Nanobody mutations against a flavodoxin-like protein

A phenylalanine set among methionines on a helix marks this site on the target, a flavodoxin-like domain-containing protein from Eubacteriales. The binder is a 115-residue nanobody. All structures and rankings here come from computation, with nothing measured at the bench.

Target sequence: MKLLILYYSKTGFTRRYAQWLGEDLSCDCVPFESRSGVDLFQYDAVAFGSSLRAGKIRKLSWFRKQLPKLKGKRLAVFFTGAMGPDPQAVQKAISQNLTPQEREQVKAFYLWGGLNYDAMEGMDKWMMGVFRKMLQSKKDPTEEDKQAAKMVASSFDKTDRASLEPLENYLRG

Starting nanobody: QLQLVESGGGLVQAGGSMRLSCAASRNFDTYIVGWHRQAPGKQRELVAKILGDVTDYADSVKGRFTISRDNTKNTVYLQMNSLKVEDTAVYYCAAPTPLSIPPYWGQGTQVTVSS

A model of the two together, with the target as the first chain:
Amino acid sequence: MKLLILYYSKTGFTRRYAQWLGEDLSCDCVPFESRSGVDLFQYDAVAFGSSLRAGKIRKLSWFRKQLPKLKGKRLAVFFTGAMGPDPQAVQKAISQNLTPQEREQVKAFYLWGGLNYDAMEGMDKWMMGVFRKMLQSKKDPTEEDKQAAKMVASSFDKTDRASLEPLENYLRG
Amino acid sequence: QLQLVESGGGLVQAGGSMRLSCAASRNFDTYIVGWHRQAPGKQRELVAKILGDVTDYADSVKGRFTISRDNTKNTVYLQMNSLKVEDTAVYYCAAPTPLSIPPYWGQGTQVTVSS
Repeated sequence: MKLLILYYSKTGFTRRYAQWLGEDLSCDCVPFESRSGVDLFQYDAVAFGSSLRAGKIRKLSWFRKQLPKLKGKRLAVFFTGAMGPDPQAVQKAISQNLTPQEREQVKAFYLWGGLNYDAMEGMDKWMMGVFRKMLQSKKDPTEEDKQAAKMVASSFDKTDRASLEPLENYLRG
Repeated sequence: QLQLVESGGGLVQAGGSMRLSCAASRNFDTYIVGWHRQAPGKQRELVAKILGDVTDYADSVKGRFTISRDNTKNTVYLQMNSLKVEDTAVYYCAAPTPLSIPPYWGQGTQVTVSS
């Protein structure tokens, strides 16, 4: 079985999972920026990895455009985020990023990542900075505000290689 | 629980202007409030977002659309000028925090631009 891991990563968490997955499954692991060098149709299974930002899985629109020519193949999406994996929140994120029809073709997996301020750039870094300052200065914070403030106080890494087991089982068939 | 209600949509001629409002049921100052749109047969796309005084726009609307907020009314606005037929879509307001997996969404408001 020929398997491809294609991934988009800006702060490194998705890349780490993609690299672990490629090692565990002994398969091709290609960054999104090099996608022109691969033909997805030549693979029996494809996993697309990215990160969730403000409810949206980055570059997923490109992968979704490929789906009509990938019928019959084993397809997965894995996505990383800063929040812990609450099942209801994860399912809602999946339904907001993939249509019911696409979910019949592609199985989606959430993997806990983290925050890496040093790797953030541009508008994302700026907005996160504003968010932190607003939470720090809020007069009557809710419990949600307090939890967010603790989480964003510093960079953190919650990646866990063992979390890949369901995705690996799915890809192996 | 945060509820968002969009208003201000409707029918407008190309070249015209329209202002959408996103009213929140409580203070949402710490949320990245964004306007998204979905045309028939297309994927939902981000149009503009705001957190505090920081704004960001999709290239397709820069110079024509302006996002703003009135914290005294818990409301975010999208001023749309020089409207094109291609701007026809259902417009949705969303309010994630930077960390929230599921953003809060409104029900949407239809904008139709006729030539």

Numbering runs sequentially along each chain and follows no antibody scheme. The target's phenylalanine is Phe131, and in the starting model all three binding loops reach it: CDR1 with Thr30, CDR2 with Leu51, and CDR3 with Thr97, Pro98 and Leu99. Each mutant is made from and compared with the current lead, which at first is the starting nanobody.

1. I32V, in CDR1, ranks about level with the start and is not kept. Valine is one carbon smaller than isoleucine but still rests against target Met127, so the extra carbon seems to contribute little.

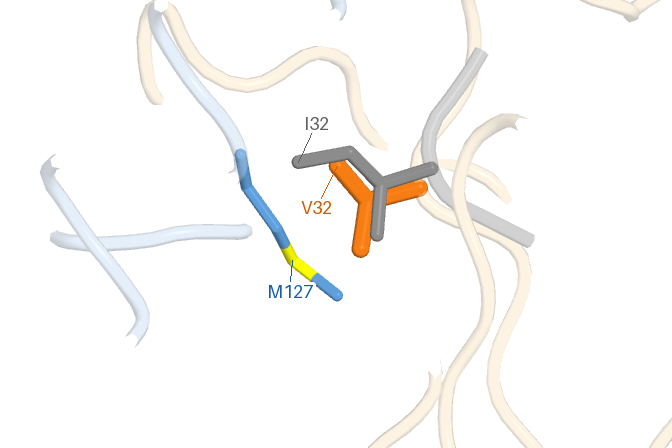
I32V beside target Met127, with the old side chain in gray, the new one in orange and the target in blue. Only one of the repeated predictions is pictured each time, with dashes for its possible hydrogen bonds; a bond that most other predictions lack is treated as absent in the text.

2. T55G in CDR2 with T97N in CDR3 is predicted to bind worse. In the current lead, Thr55 only grazes target Met123, while Thr97 lies against target Phe131. The mutant cannot be placed reliably. Glycine may loosen CDR2, or the more polar asparagine may suit the aromatic ring poorly, but the two effects cannot be separated.

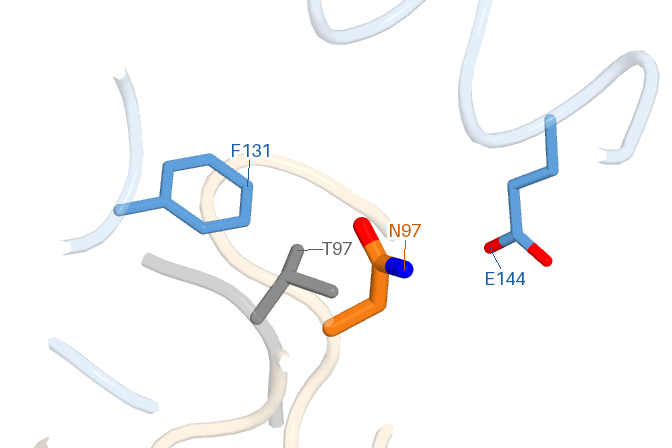
T97N, overlaid on the earlier design's pose, near target Phe131 and Glu144.

3. L99R, in CDR3, ranks lower. Leu99 sits in a hydrophobic pocket formed by target Met83, Leu115, Phe131, Ala148, Met151 and Val152. The mutant's binding position is uncertain, but burying a charge among these residues is likely to be costly.

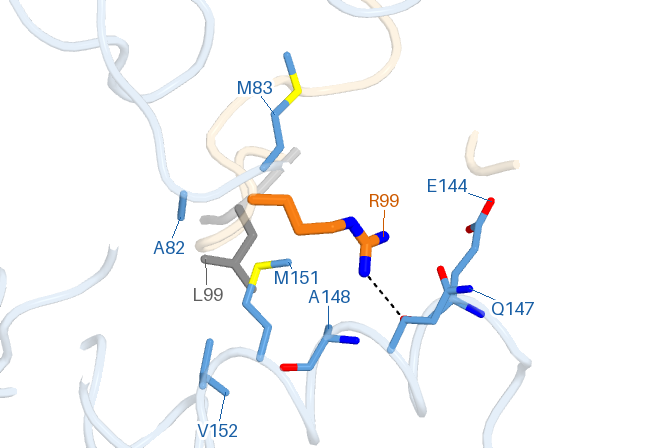
L99R among target residues including Met83, Glu144, Ala148, Met151 and Val152.

4. V54R in CDR2 with P103E in CDR3 is predicted to bind far better, and the pair enters the current lead. Binder Val54 touches target Met123, Trp126 and Met127, whereas arginine here keeps only Trp126. Binder Glu103 retains proline's contact with target Gly55 and adds a salt bridge to Lys56 and a backbone hydrogen bond to Gln96. Elsewhere, binder Arg26 pairs with target Glu144 and binder Asn27 hydrogen-bonds to target Lys138, while CDR2 gives up some packing. This mutant alone cannot divide the credit between its mutations.

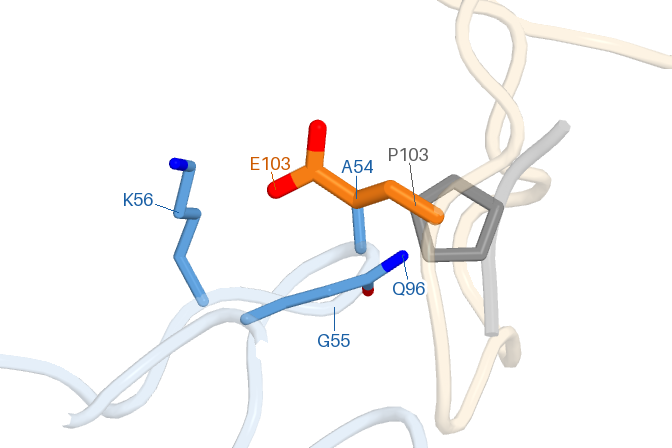
P103E with target Ala54, Gly55, Lys56 and Gln96.

5. N27D, in CDR1, ranks far lower. The hydrogen bond to target Lys138 becomes a salt bridge, and binder Pro98 loses contact with target Met127. A new charge pair looks favorable on paper, and these contacts do not explain so large a drop.

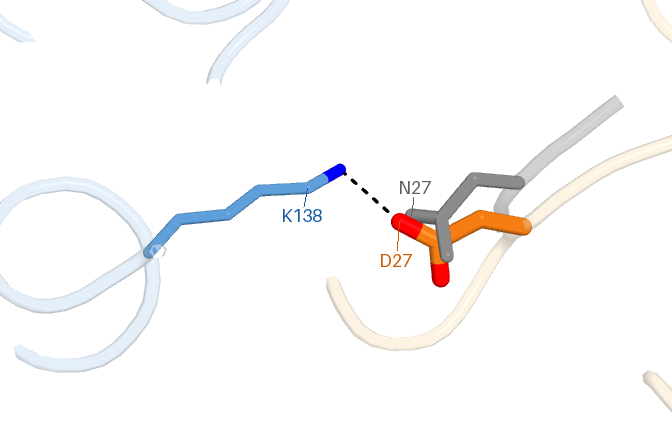
N27D next to target Lys138.

6. E103P restores the starting CDR3 residue and is predicted to bind far worse. Glu103 engages target Gly55, Lys56 and Gln96, while the mutant yields no dependable model of the complex. Binder Arg54 is still present, so it cannot sustain the earlier gain alone. Proline restricts the backbone and has no amide hydrogen to donate, which may rule out the bond to Gln96.

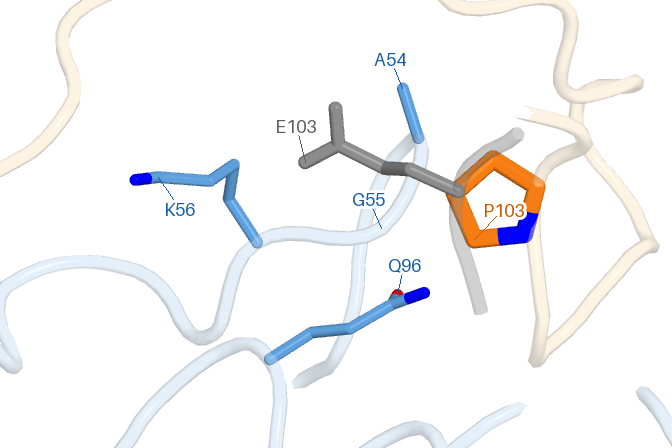
E103P alongside target Gly55, Lys56 and Gln96.

7. L51F, in CDR2, ranks higher and is carried forward. Leucine at this stage touches target Met127 and Val130. Phenylalanine keeps both and also reaches Trp126, Phe131 and Met134. Aromatic rings pack well against methionines and other rings, so broader coverage of this helix is the likely benefit.

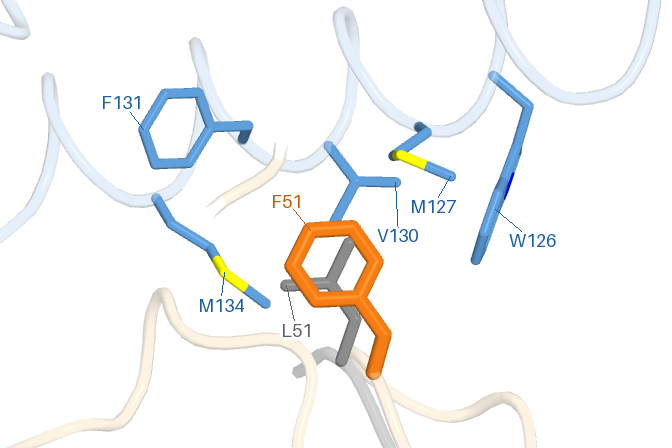
L51F against target Trp126, Met127, Val130, Phe131 and Met134.

8. With D29V in CDR1 and F51V in CDR2, predicted binding is far worse. Val29 packs against target Met134, which aspartate hardly reaches, but Val51 retains only target Trp126 from the ring's broad footprint. The bond from binder Asn27 to target Lys138 also disappears. Loss of the ring is a plausible cause given mutant 7, though D29V may share responsibility.

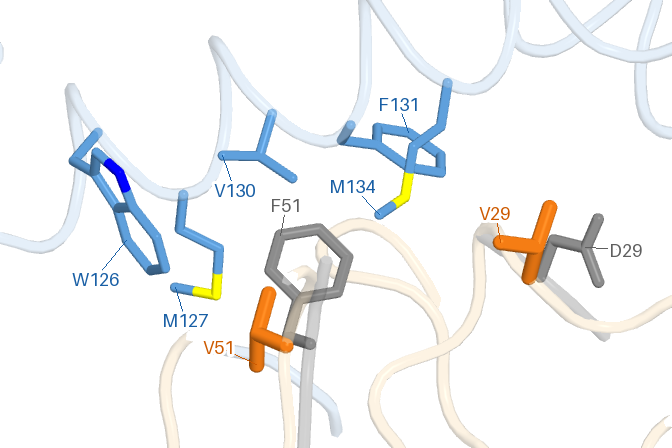
F51V and D29V with target Trp126, Met127, Val130, Phe131 and Met134.

9. P98F, in CDR3, ranks far lower than the current lead. Pro98 fits against target Met127 and Phe131, and its backbone hydrogen-bonds to that of target Ala54. No trustworthy placement emerges for the mutant. Phenylalanine may be too bulky here, or the loop may need proline's rigidity.

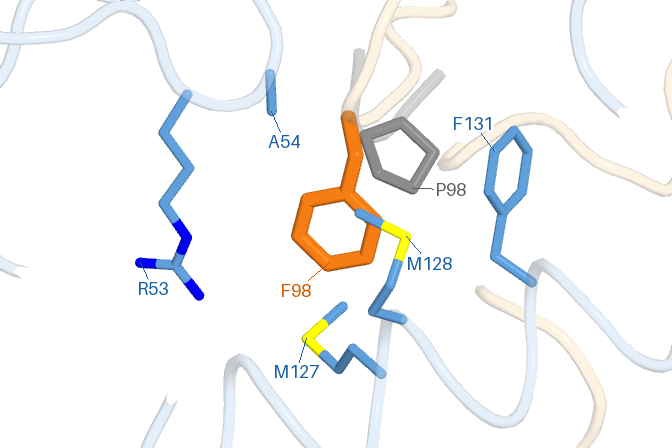
P98F near target Arg53, Ala54, Met127, Met128 and Phe131.

10. T30V in CDR1 with P96M in CDR3 is predicted to bind worse. Val30 keeps threonine's contacts with target Phe131, Met134 and Leu135, and Met96 touches target Gly55 as well as Ala54. However, binder Pro98 and Ser100 lose their backbone hydrogen bonds to target Ala54 and Gly55, respectively. This suggests an unfavorable shift in CDR3, although neither mutation is tested alone.

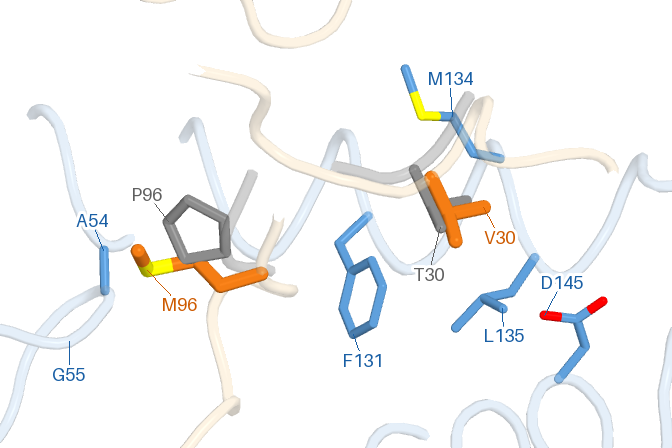
T30V and P96M with target residues including Ala54, Gly55, Phe131, Met134 and Leu135.

11. E103N, in CDR3, leaves the ranking essentially unchanged, and the current lead keeps glutamate. Asparagine gives up the packing against target Gly55 and Lys56 along with the salt bridge, but preserves the backbone hydrogen bond to target Gln96. Read alongside mutant 6, this suggests that the backbone at position 103 matters more than the charge.

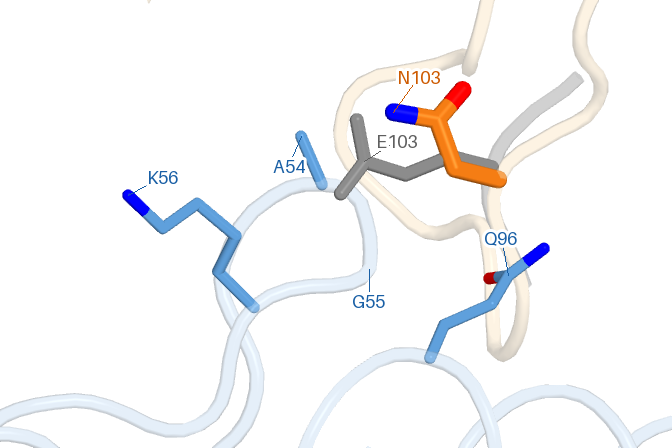
E103N beside target Gly55, Lys56 and Gln96.

12. P102I, in CDR3, is predicted to bind better and joins the current lead. Isoleucine keeps proline's contacts with target Ala89 and Lys92 and adds Ala93. Its neighbors adjust: binder Leu99 gains target Ala82 and Leu115 while leaving Met151, and binder Ile101 leaves target Val90. The gain may reflect fuller packing on the helix, a freer backbone, or both.

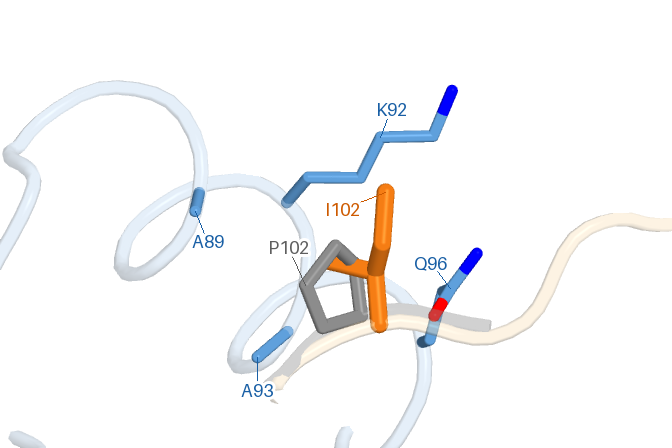
P102I against target Ala89, Lys92, Ala93 and Gln96.

13. R54Q in CDR2 with P96R in CDR3 ranks lower. Binder Arg54 by now touches target Met123 and Trp126, and glutamine holds only Trp126. Arg96 adds a hydrogen bond to the backbone of target Ala54, but binder Pro98 loses its own bond to that residue, and Leu99 parts from target Ala82 and Met128. As in mutant 10, replacing Pro96 may disturb CDR3, though the accompanying mutation again clouds the cause.

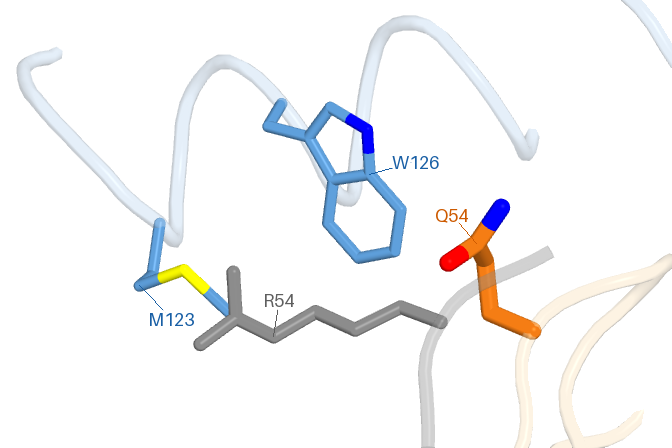
R54Q beside target Met123 and Trp126.

14. Combining R54F in CDR2 with P98Y in CDR3 gives far worse predicted binding. Binder Phe54 keeps target Trp126 but not Met123, and binder Phe51 loses Trp126. Tyr98 preserves proline's contacts, adds target Arg53 and Met128, and hydrogen-bonds to Asp124. Those added contacts do not explain the fall, which resembles that of mutant 9 but cannot be assigned to P98Y alone.

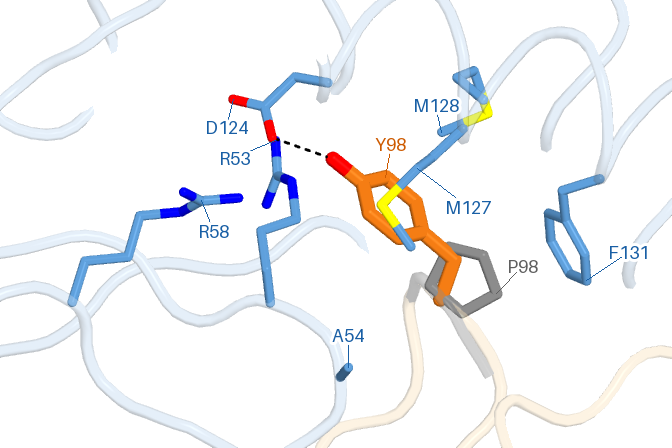
P98Y among target residues including Arg53, Asp124, Met127, Met128 and Phe131.

15. R54Y in CDR2 with I101T in CDR3 ranks about the same and is not adopted. Tyrosine covers target Met123 and Trp126 as arginine does. The smaller Thr101 keeps target Leu52 and Ala89 but loses Met83 and Tyr110. Meanwhile, binder Tyr31 gains a hydrogen bond to target Glu144, and binder Leu99 regains target Met151. Both positions may be tolerant, or gains may offset losses.

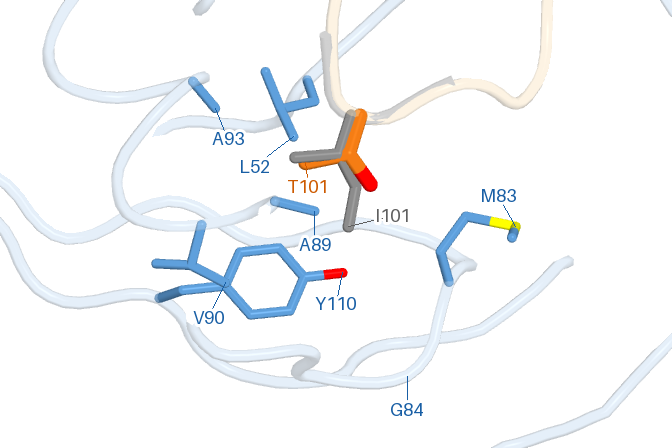
I101T with target residues including Leu52, Met83, Ala89 and Tyr110.

16. P98F, now in the CDR3 that carries Ile102, ranks far lower. Phenylalanine keeps the backbone bond to target Ala54 and the contact with Met127, and reaches Arg53, Asp124 and Met128 while leaving Phe131. Since Tyr98 retains Phe131 in a mutant that also fares badly, loss of proline's compact, rigid shape is a more consistent explanation than loss of that contact.

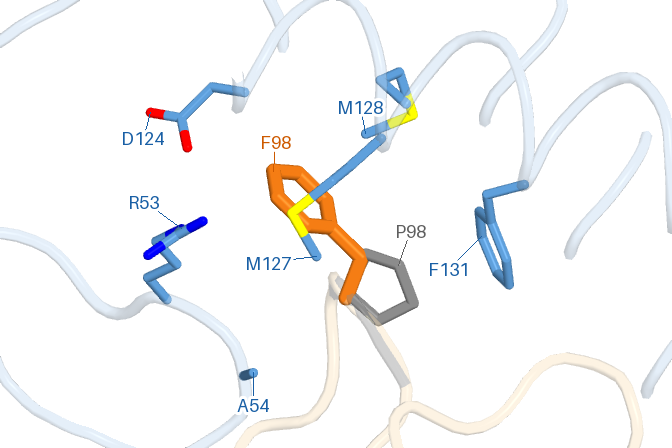
P98F with target Arg53, Ala54, Asp124, Met127, Met128 and Phe131.

The best design overall is mutant 12, which carries L51F, V54R, P102I and P103E. It is predicted to bind far better than the start, and its interface is modelled with confidence.

Final nanobody: QLQLVESGGGLVQAGGSMRLSCAASRNFDTYIVGWHRQAPGKQRELVAKIFGDRTDYADSVKGRFTISRDNTKNTVYLQMNSLKVEDTAVYYCAAPTPLSIIEYWGQGTQVTVSS

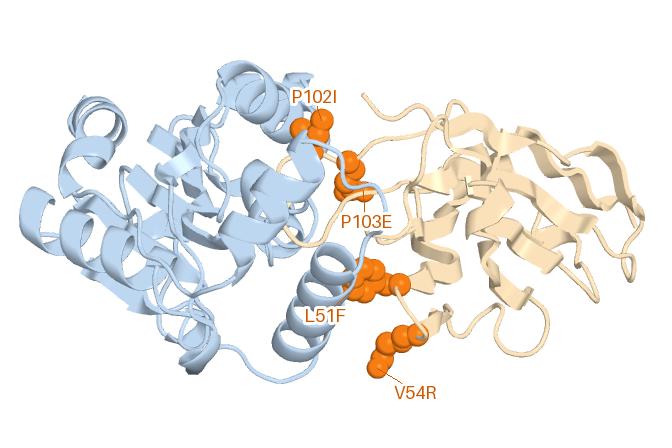
The whole final complex, with the target in pale blue, the binder in pale orange and the side chains that differ from the start as orange spheres.

The predictions favor a binder that covers the hydrophobic helix around target Phe131 and pairs its CDR3 backbone with target Ala54 and Gly55. On the binder, that means an aromatic ring at 51, proline at 98 and probably 96, a hydrophobic side chain such as leucine at 99, and isoleucine over proline at 102. Position 103 accepts glutamate or asparagine, both of which allow a backbone bond to target Gln96. In CDR1, neutral Asn27 is the preferred partner for target Lys138. There appears to be more latitude at binder position 32, and at 54 and 101 when changed together.

The binder changes to avoid, by these predictions, are aromatic residues at 98, arginine at 99, aspartate at 27, proline at 103 and probably a small side chain at 51. Extra contacts or a new salt bridge do not by themselves ensure better predicted binding, and the backbone hydrogen bonds of CDR3 appear worth protecting.